# Mutating a minibinder against a NUDIX hydrolase

The target was a NUDIX hydrolase from an Acidimicrobiia bacterium.

Target sequence: MTGVGGFTVVGAATVAATSFLRLERLHLSAPDGTAVRRDVVRHPGAVAVVAVTGDGADGAVALLRQYRAPVNAEILEIPAGKLDIDGEDPEDAVRRELAEEAGLVPGELRLLADFYSAPGFTDERMRLYLATGCTPTERVPHGVEEEAAELVMVPVGDLPAMISAGVVGDAKSLVGLLMLLGEQG

Starting minibinder sequence: GKFYITLDLEKMTIEEAVEEFKEEYEEWVEENGSEDPEEQYADGLSSIAAASNRGDESVEIVFN

Predicted complex (target, then binder):
């Protein structure tokens, strides 16, 4: 048994699963020996990307207007995808998701942040990248030929007002966009 | 079709809540269709887990 912070995992059982996600019941022993149960979501992890075209005040960021069932609303989000392909490293996943969702190829790609999305119930780990020098792919003009519904190219200069107005309601997107703005200021 | 369910976490185990959600969701999908049924199911499981860990008395799951 390996303990952390005085807690020891003494067992686990699968309650339900999908092809990419597992709901587990953990059995823990607290520091004082008390038995504790927690229901946790095991997640393969995800990547997300702030993708910028152009330079400075003339640049634009790719956002997606996506329906999110848990909040029953459309949310503006940076492109993101699960790390559920065996053998695919995070940078390859970012390039794939960016091409698929936004029709962009990064000139440079850099890790901005590496964090847990909601560690109160899931081990989902978000690796968040900055993609600069982005150019369109030859095959996919932005959303015209595919059901890449809801791609929105947002001028960088508009981001502060949109964030203040609450238009970006997604935590990973707020992190990425605020880090982008902080580097440019 | 809108999917809607409320699960009483004070009266059921997490296994019972998951089973009830699964049964109702599968029936709804059969009747209404879903663009991504596995993703919706995963979202529901995550909602149940989050509510359970918060100690909530119930959880509501809604899909359009």
């Amino acid at each position: 048994m390996t303990g952390v912070g005085g807690f020891t995992v003494v067992g686990a059982a699968t309650v339900a699963a999908t092809s990419f996600l597992r709901l587990e019941r953990l059995h823990l022993s607290a520091p004082d020996g008390t038995a504790v149960r927690r229901d946790v979501v095991r997640h393969p992890g995800a990547v997300a990307v702030v993708a910028v075209t152009g330079d400075g005040a003339d640049g634009a960021v790719a956002l997606l207007r996506q329906y999110r069932a848990p909040v029953n609303a459309e949310i503006l989000e940076i492109p993101a995808g699960k790390l559920d392909i065996d053998g695919e490293d995070p940078e390859d996943a970012v390039r794939r998701e960016l091409a698929e969702e936004a029709g962009l190829v990064p000139g440079e790609l850099r890790l901005l942040a590496d964090f847990y999305s909601a560690p109160g119930f899931t081990d989902e780990r978000m690796r968040l990248y900055l993609a600069t020098g982005c150019t369109p792919t030859e095959r996919v003009p932005h959303g015209v030929e595919e059901e890449a519904a809801e791609l929105v190219m947002v001028p960088v200069g508009d981001l502060p007002a949109m964030i203040s107005a609450g238009v970006v309601g997604d935590a990973k997107s707020l992190v990425g966009l605020l880090m982008l703005l902080g580097e440019q200021g | 079709g809108k999917f809607y369910i409320t699960l009483d976490l004070e009266k059921m185990t997490i296994e019972e809540a998951v089973e009830e959600f699964k049964e109702e969701y599968e029936e709804w999908v059969e009747e209404n269709g879903s663009e991504d049924p596995e993703e919706q199911y995963a979202d529901g499981l995550s909602s149940i887990a989050a509510a359970s860990n918060r100690g909530d008395e119930s959880v509501e799951i809604v899909f359009n």

All structures and binding outcomes here were predicted by computation rather than measured.

## Y4K, E35H, S46M and N53H

The first mutant combined Y4K, E35H, S46M and N53H, and its predicted binding was stronger than the starting design's. On binder helix 2, Met46 packed against target Leu21, Val41 and Phe121, which serine had only grazed. Binder His53 exchanged asparagine's hydrogen bond to the target Asp39 backbone for one to the Gly120 backbone, and lay against Gly120 and Phe121. In a binder loop, His35 reached target Val144, while strand position 4 still had no lasting contact. Binder Ile14 lost touch with target Val15.

Better coverage of nonpolar surface plausibly helped, although this comparison could not apportion credit. All four mutations were carried forward as the baseline.

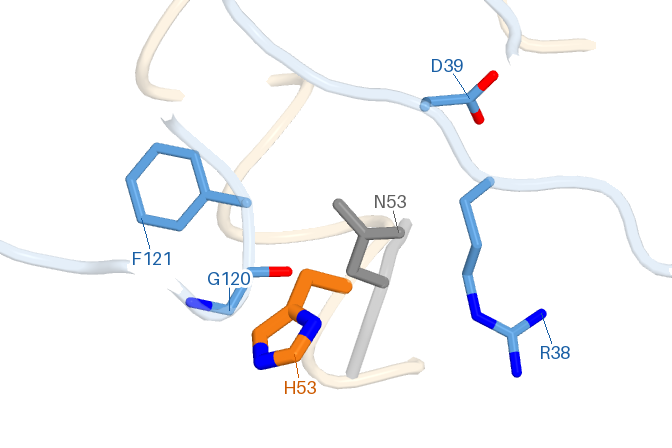
N53H is shown with the old side chain in gray, the new one in orange, and target Arg38, Asp39, Gly120 and Phe121 in blue. These views use one predicted model apiece and draw its polar contacts as dashes; the text counts only contacts that most of the models share.

## E15D

With E15D, predicted binding was far weaker, and the baseline stood. On binder helix 1, both glutamate and the shorter aspartate formed a salt bridge with target Arg25. Elsewhere, binder Glu38 lost a hydrogen bond to target Ser19. Keeping the bridge with less reach may have shifted the binder, but the contacts did not fully explain so large a decline.

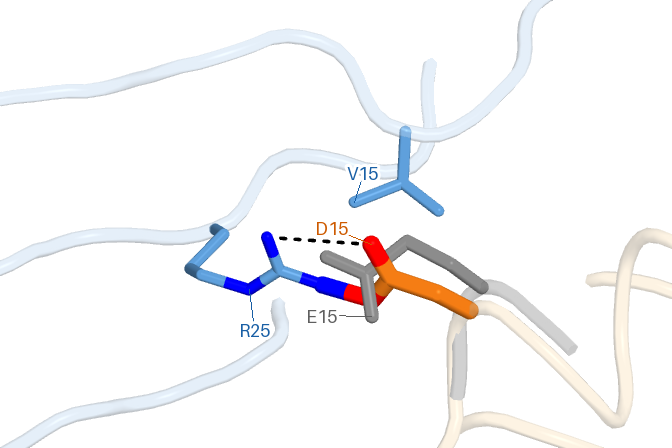
E15D is shown beside target Val15 and Arg25.

## E38V, E39Y, A49I and H53L

Together, E38V, E39Y, A49I and H53L had a strongly negative predicted effect and were discarded. The mutant could not be placed reliably on the target. In the baseline, binder Glu38 had hydrogen-bonded to target Ser19, binder Glu39 had paired with target Lys82, and binder His53 had bonded to the target Gly120 backbone. Stripping this polar chemistry from helix 2 probably contributed.

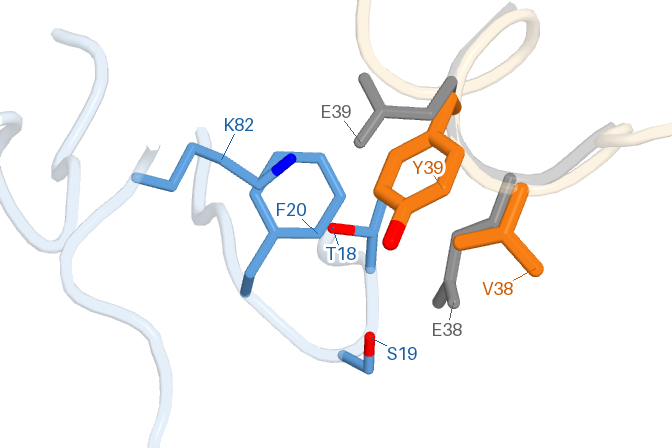
E39Y and E38V are overlaid on the baseline pose near target Thr18, Ser19, Phe20 and Lys82.

## S52D

S52D weakened predicted binding and was not kept. Ser52, on binder helix 2, had formed a hydrogen bond with target Asp39. Aspartate instead put a negative charge beside that carboxylate, making repulsion a likely cause. Binder Val18 also lost its contact with target Val15.

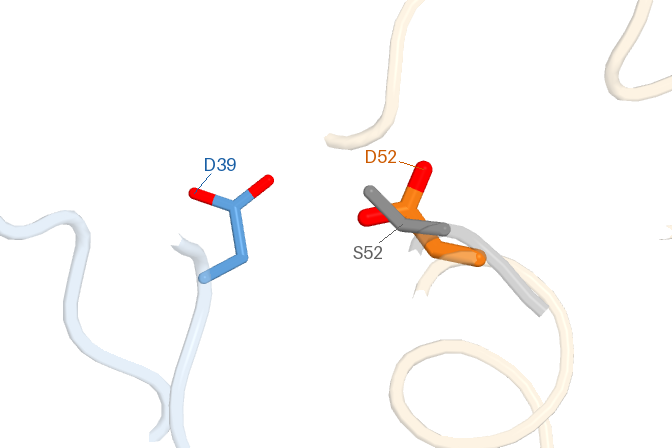
S52D is shown next to target Asp39.

## L45Y

The predicted effect of L45Y was strongly negative, so leucine stayed. Leu45, midway along binder helix 2, had rested against target Ala16 and Leu21, whereas the mutant had no dependable binding arrangement. A rigid aromatic ring tipped with a hydroxyl may have been too bulky or too polar for this site.

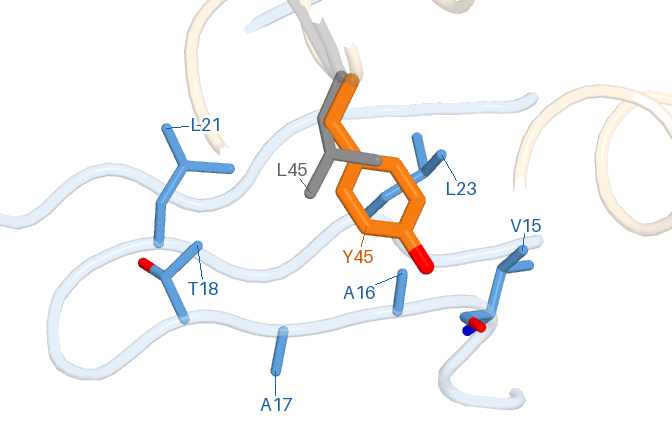
L45Y is superimposed on the baseline pose among target residues including Ala16, Leu21 and Leu23.

## H53N

Restoring the original asparagine with H53N made predicted binding weaker. Binder Asn53 bonded to the target Asp39 backbone again and still touched Phe121, but the interactions with Gly120 disappeared. Binder Ile14 regained target Val15. This reversal isolated one of the first mutations and supported keeping His53, whose ring apparently suited the target loop by offering both a flat surface and hydrogen bonding.

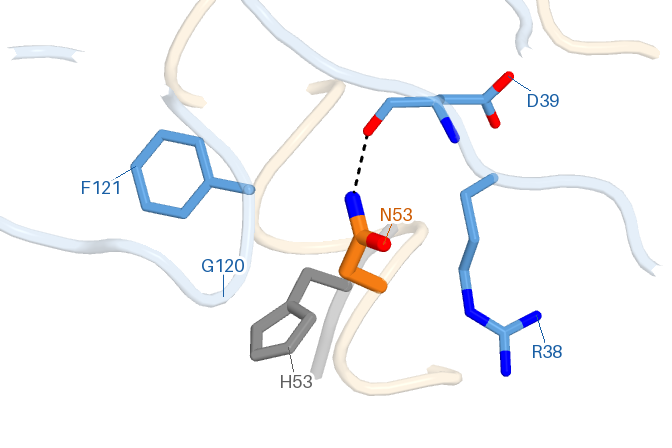
H53N is shown with target Arg38, Asp39, Gly120 and Phe121.

## E38Y, Y41E, A42S and L45Q

Predicted binding was much weaker for the mutant carrying E38Y, Y41E, A42S and L45Q, which was set aside. No trustworthy complex emerged. The original residues formed a stripe along binder helix 2 that met target Ala16, Thr18, Ser19, Phe20 and Leu21. Making much of that stripe more polar may have raised the cost of burying it away from water.

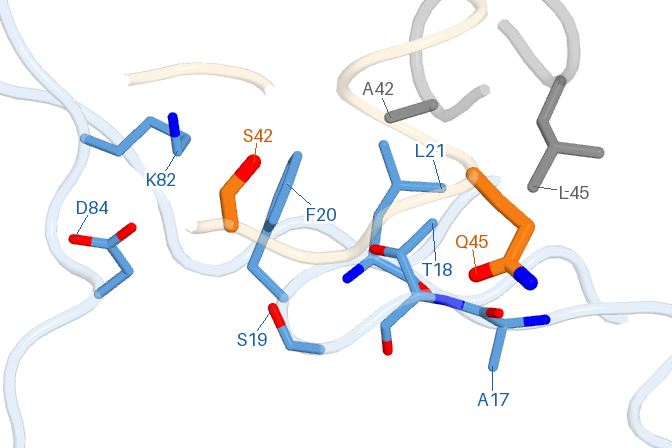
L45Q and A42S are overlaid on the baseline pose near target residues including Thr18, Phe20 and Leu21.

## M12Q, V18I, M46A and A49V

Combining M12Q, V18I, M46A and A49V had a large negative predicted effect, and the baseline was retained. The mutant's placement was uncertain. Previously, binder Val18 had touched target Val15, and binder Met46 had covered target Leu21, Val41 and Phe121. Alanine probably left that patch underfilled, but the added bulk at binder positions 18 and 49 could also have mattered.

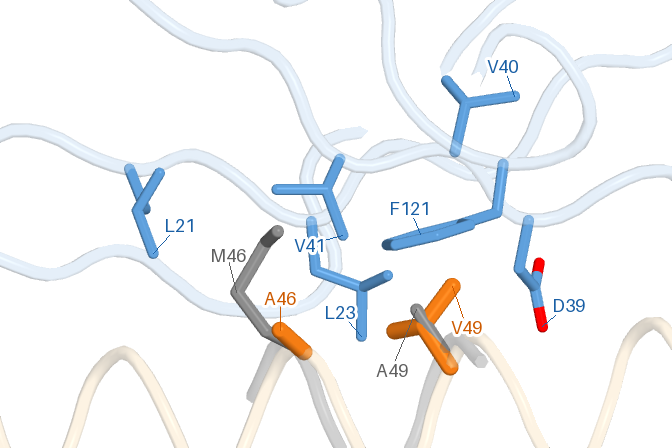
A49V and M46A are shown with target residues including Leu21, Leu23, Val41 and Phe121.

## I5L, V18A, H53N and S58D

The set I5L, V18A, H53N and S58D gave far weaker predicted binding and was dropped. New contacts could not be assigned with confidence. H53N had already been unfavorable alone, and shortening binder Val18 may have sacrificed packing against target Val15. Binder strand residues Ile5 and Ser58 had made no persistent target contact, so their part was unclear.

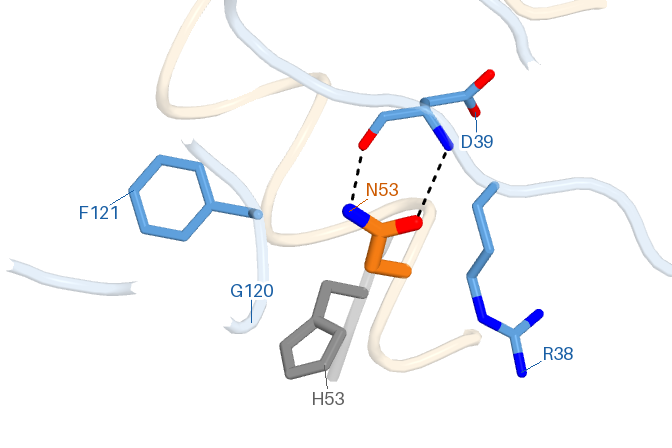
H53N from this mutant is drawn near target Arg38, Asp39, Gly120 and Phe121.

## H35S, E38D, E39V and M46F

For H35S, E38D, E39V and M46F, the predicted effect was sharply negative, and none was adopted. The binder had no well-defined position on the target. The mutations shortened the side chains that had reached target Val144 and Ser19, removed the charge facing target Lys82, and replaced flexible binder Met46 with a rigid ring. Any of these could have contributed.

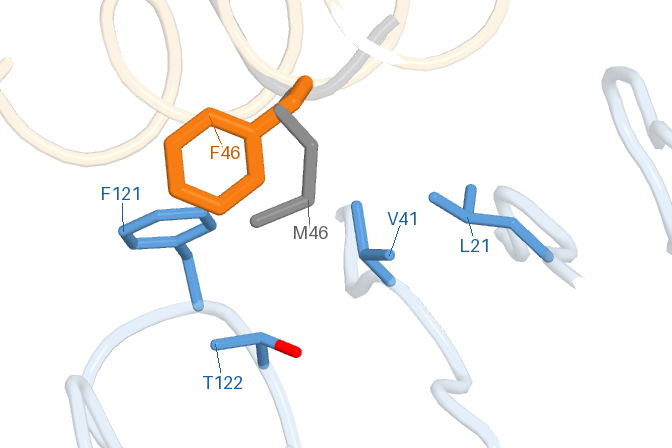
M46F is laid onto the baseline pose beside target Leu21, Val41, Phe121 and Thr122.

## H35M, A49W, A50V and H53S

Predicted binding became much weaker with H35M, A49W, A50V and H53S, leaving the baseline unchanged. No reliable interface was obtained. Binder Ala49 had brushed target Leu23, Val41 and Phe121, and binder Ala50 had sat against that same phenylalanine. Larger residues may have crowded this region, while the histidines that had met target Val144 and Gly120 were also removed.

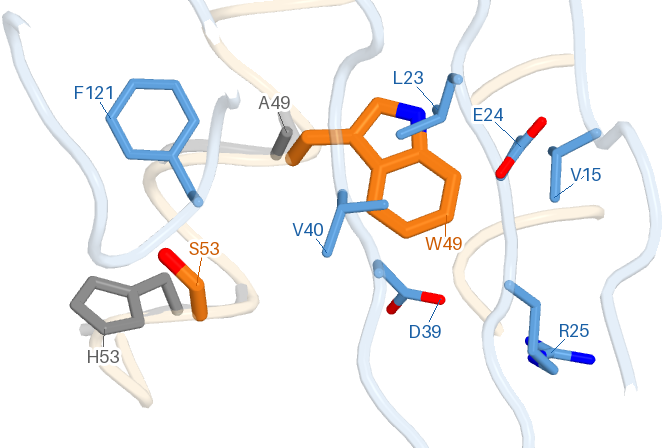
A49W and H53S are overlaid on the baseline pose with target residues including Leu23, Asp39 and Phe121.

## A49V

On its own, A49V had a negative predicted effect and was rejected. Binder Val49 packed against target Leu23, Val41 and Phe121, which alanine had scarcely reached, and binder Asn64 gained a hydrogen bond to target Tyr67. However, binder Ile14 and Val18 lost target Leu23 and Val15, respectively, and binder Glu38 lost a hydrogen bond to target Ser19. The branched side chain seemed to improve local packing at the expense of the wider fit.

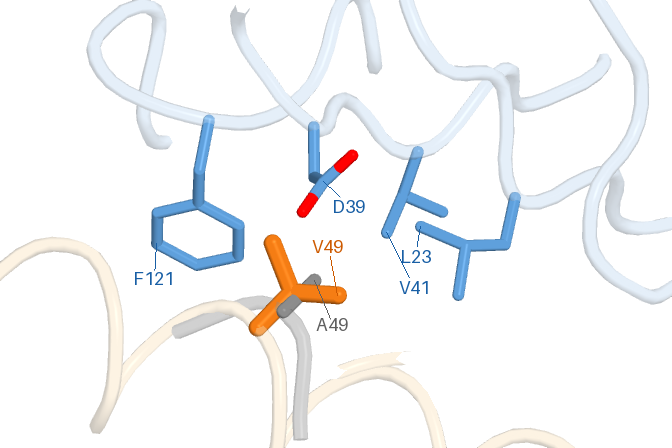
A49V is shown among target Leu23, Asp39, Val41 and Phe121.

## A17V

A17V strengthened predicted binding and entered the baseline. Neither alanine nor valine at this position in binder helix 1 touched the target consistently. Elsewhere, binder Glu38 gained packing against target Phe20 and binder Met46 against target Thr122, while binder Ile14 lost target Leu23. The benefit was presumably indirect, perhaps through an adjustment of the binder's own packing.

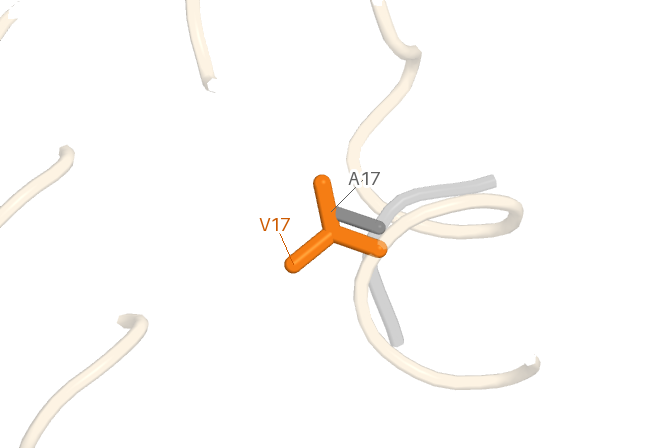
A17V is shown with no target residue near enough to draw.

## L45N

L45N left predicted binding far weaker than the new baseline's and was discarded. Binder Leu45 had contacted target Ala16, but the asparagine mutant could not be positioned with confidence. Taken with the tyrosine result, this suggested that the site needed a nonpolar side chain of roughly leucine's size.

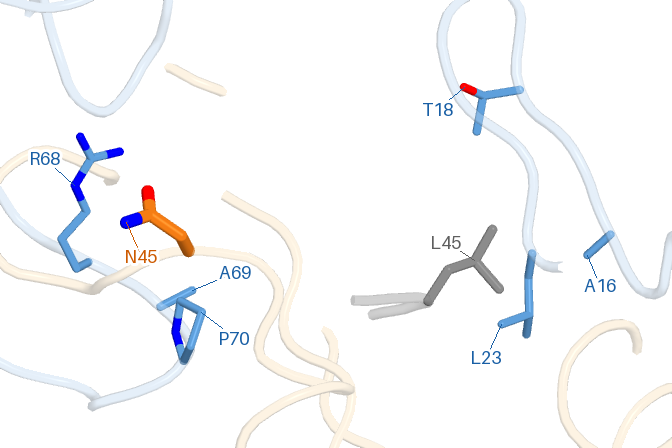
L45N is superimposed on the baseline pose near target residues including Ala16, Thr18 and Leu23.

## E38L

The predicted effect of E38L was strongly negative, and glutamate was retained. Binder Glu38 had lain along target Thr18, Ser19 and Phe20, hydrogen-bonding to the serine's backbone and side chain. The mutant yielded no convincing complex. Leucine could offer packing but had no polar group, which pointed to the hydrogen bonds as the important feature.

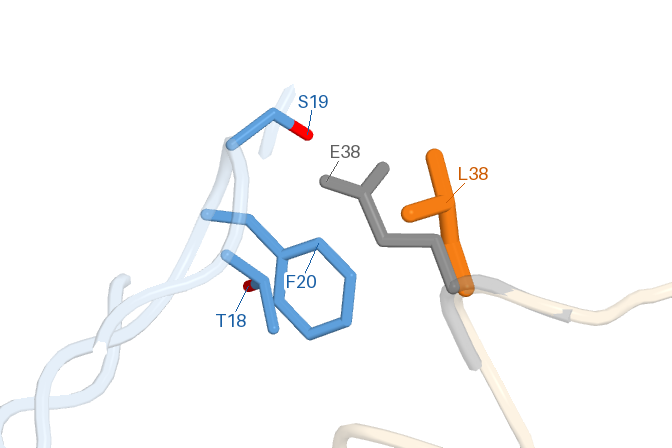
E38L is overlaid on the baseline pose beside target Thr18, Ser19 and Phe20.

## S52K

With S52K, the predicted effect was positive, and the mutant became the baseline. Binder Lys52 kept serine's packing against target Asp39 but lost the hydrogen bond, while binder Ile14 recovered target Leu23. The preference for lysine over serine, and earlier for serine over aspartate, was consistent with charge complementarity, although no salt bridge was seen here.

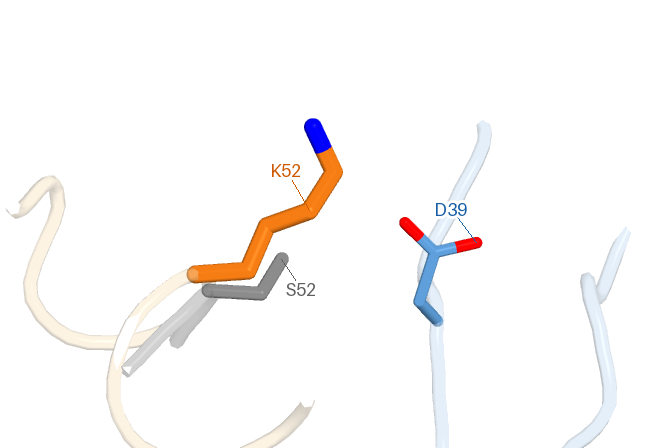
S52K is shown beside target Asp39.

## K2E, W28F, K52S and H53N

The mutant with K2E, W28F, K52S and H53N had weaker predicted binding and was not carried forward. Binder positions 2 and 28 had no stable target contact before or after. Binder Ser52 and Asn53 resumed their hydrogen bonds to target Asp39, and contact with target Gly120 was lost. Packing also shifted elsewhere: binder Ala42, for example, gained target Leu21 as binder Leu45 lost it. The reversions at 52 and 53 were plausible causes, since each restored a residue that had fared worse in a single comparison.

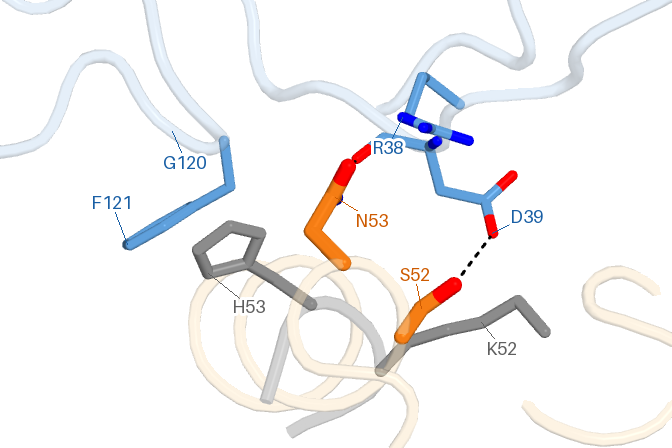
H53N and K52S are shown with target Arg38, Asp39, Gly120 and Phe121.

## S47A

S47A left predicted binding essentially unchanged, and the baseline kept serine. Neither residue at this position in binder helix 2 engaged the target steadily, so the hydroxyl appeared to matter little.

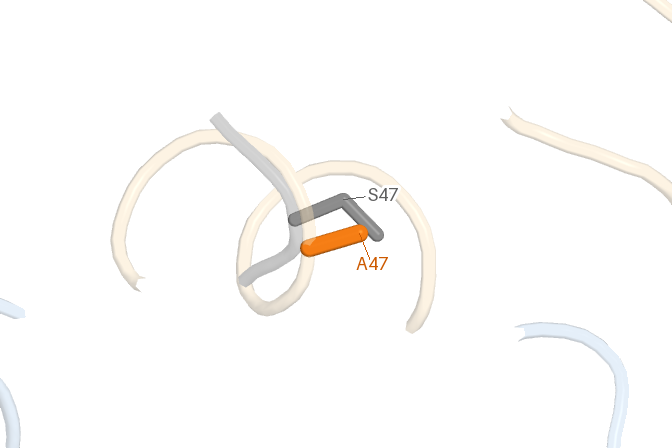
S47A is shown without target residues, none being close enough to draw.

## Y4K, A17V, E35H, S46M, S52K and N53H together

The best design overall carried Y4K, A17V, E35H, S46M, S52K and N53H. Its predicted binding was far stronger than the starting design's, and its interface was modelled with confidence.

Final sequence: GKFKITLDLEKMTIEEVVEEFKEEYEEWVEENGSHDPEEQYADGLMSIAAAKHRGDESVEIVFN

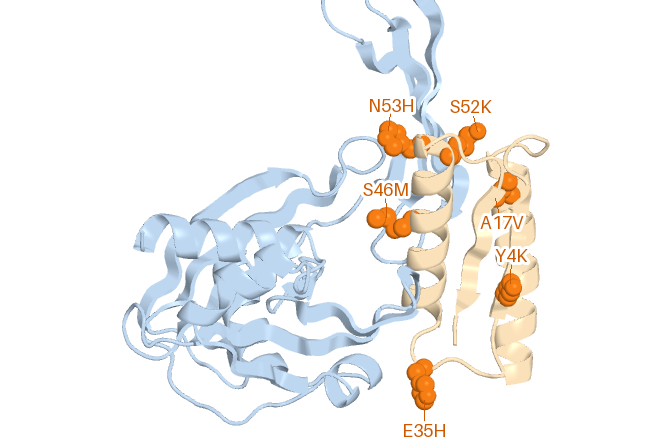
The whole final complex is shown with the target in pale blue, the binder in pale orange, and side chains that differ from the start as orange spheres.

Against this target, the predictions favored a helix with a closely fitted nonpolar center: binder Leu45 against target Ala16 and Leu21, and flexible binder Met46 across target Leu21, Val41, Phe121 and Thr122. Small alanines surrounded them at binder positions 42, 49 and 50. Of these five positions, only 45 and 49 were tested singly.

Toward the ends of that helix, the predictions favored matched polar groups: binder Glu38 bonding to target Ser19, binder His53 meeting target Gly120 and Phe121, and positive binder Lys52 beside target Asp39. Binder Glu39 also paired with target Lys82. On helix 1, they favored the longer acid, Glu15, opposite target Arg25, and valine at binder position 17, with nonpolar binder Ile14 and Val18 covering target Val15.

The binder changes to avoid, according to the predictions, were a shorter acid at 15, loss of hydrogen bonding at 38, a polar or bulky aromatic residue at 45, extra bulk at 49, a negative charge at 52 and a return to asparagine at 53.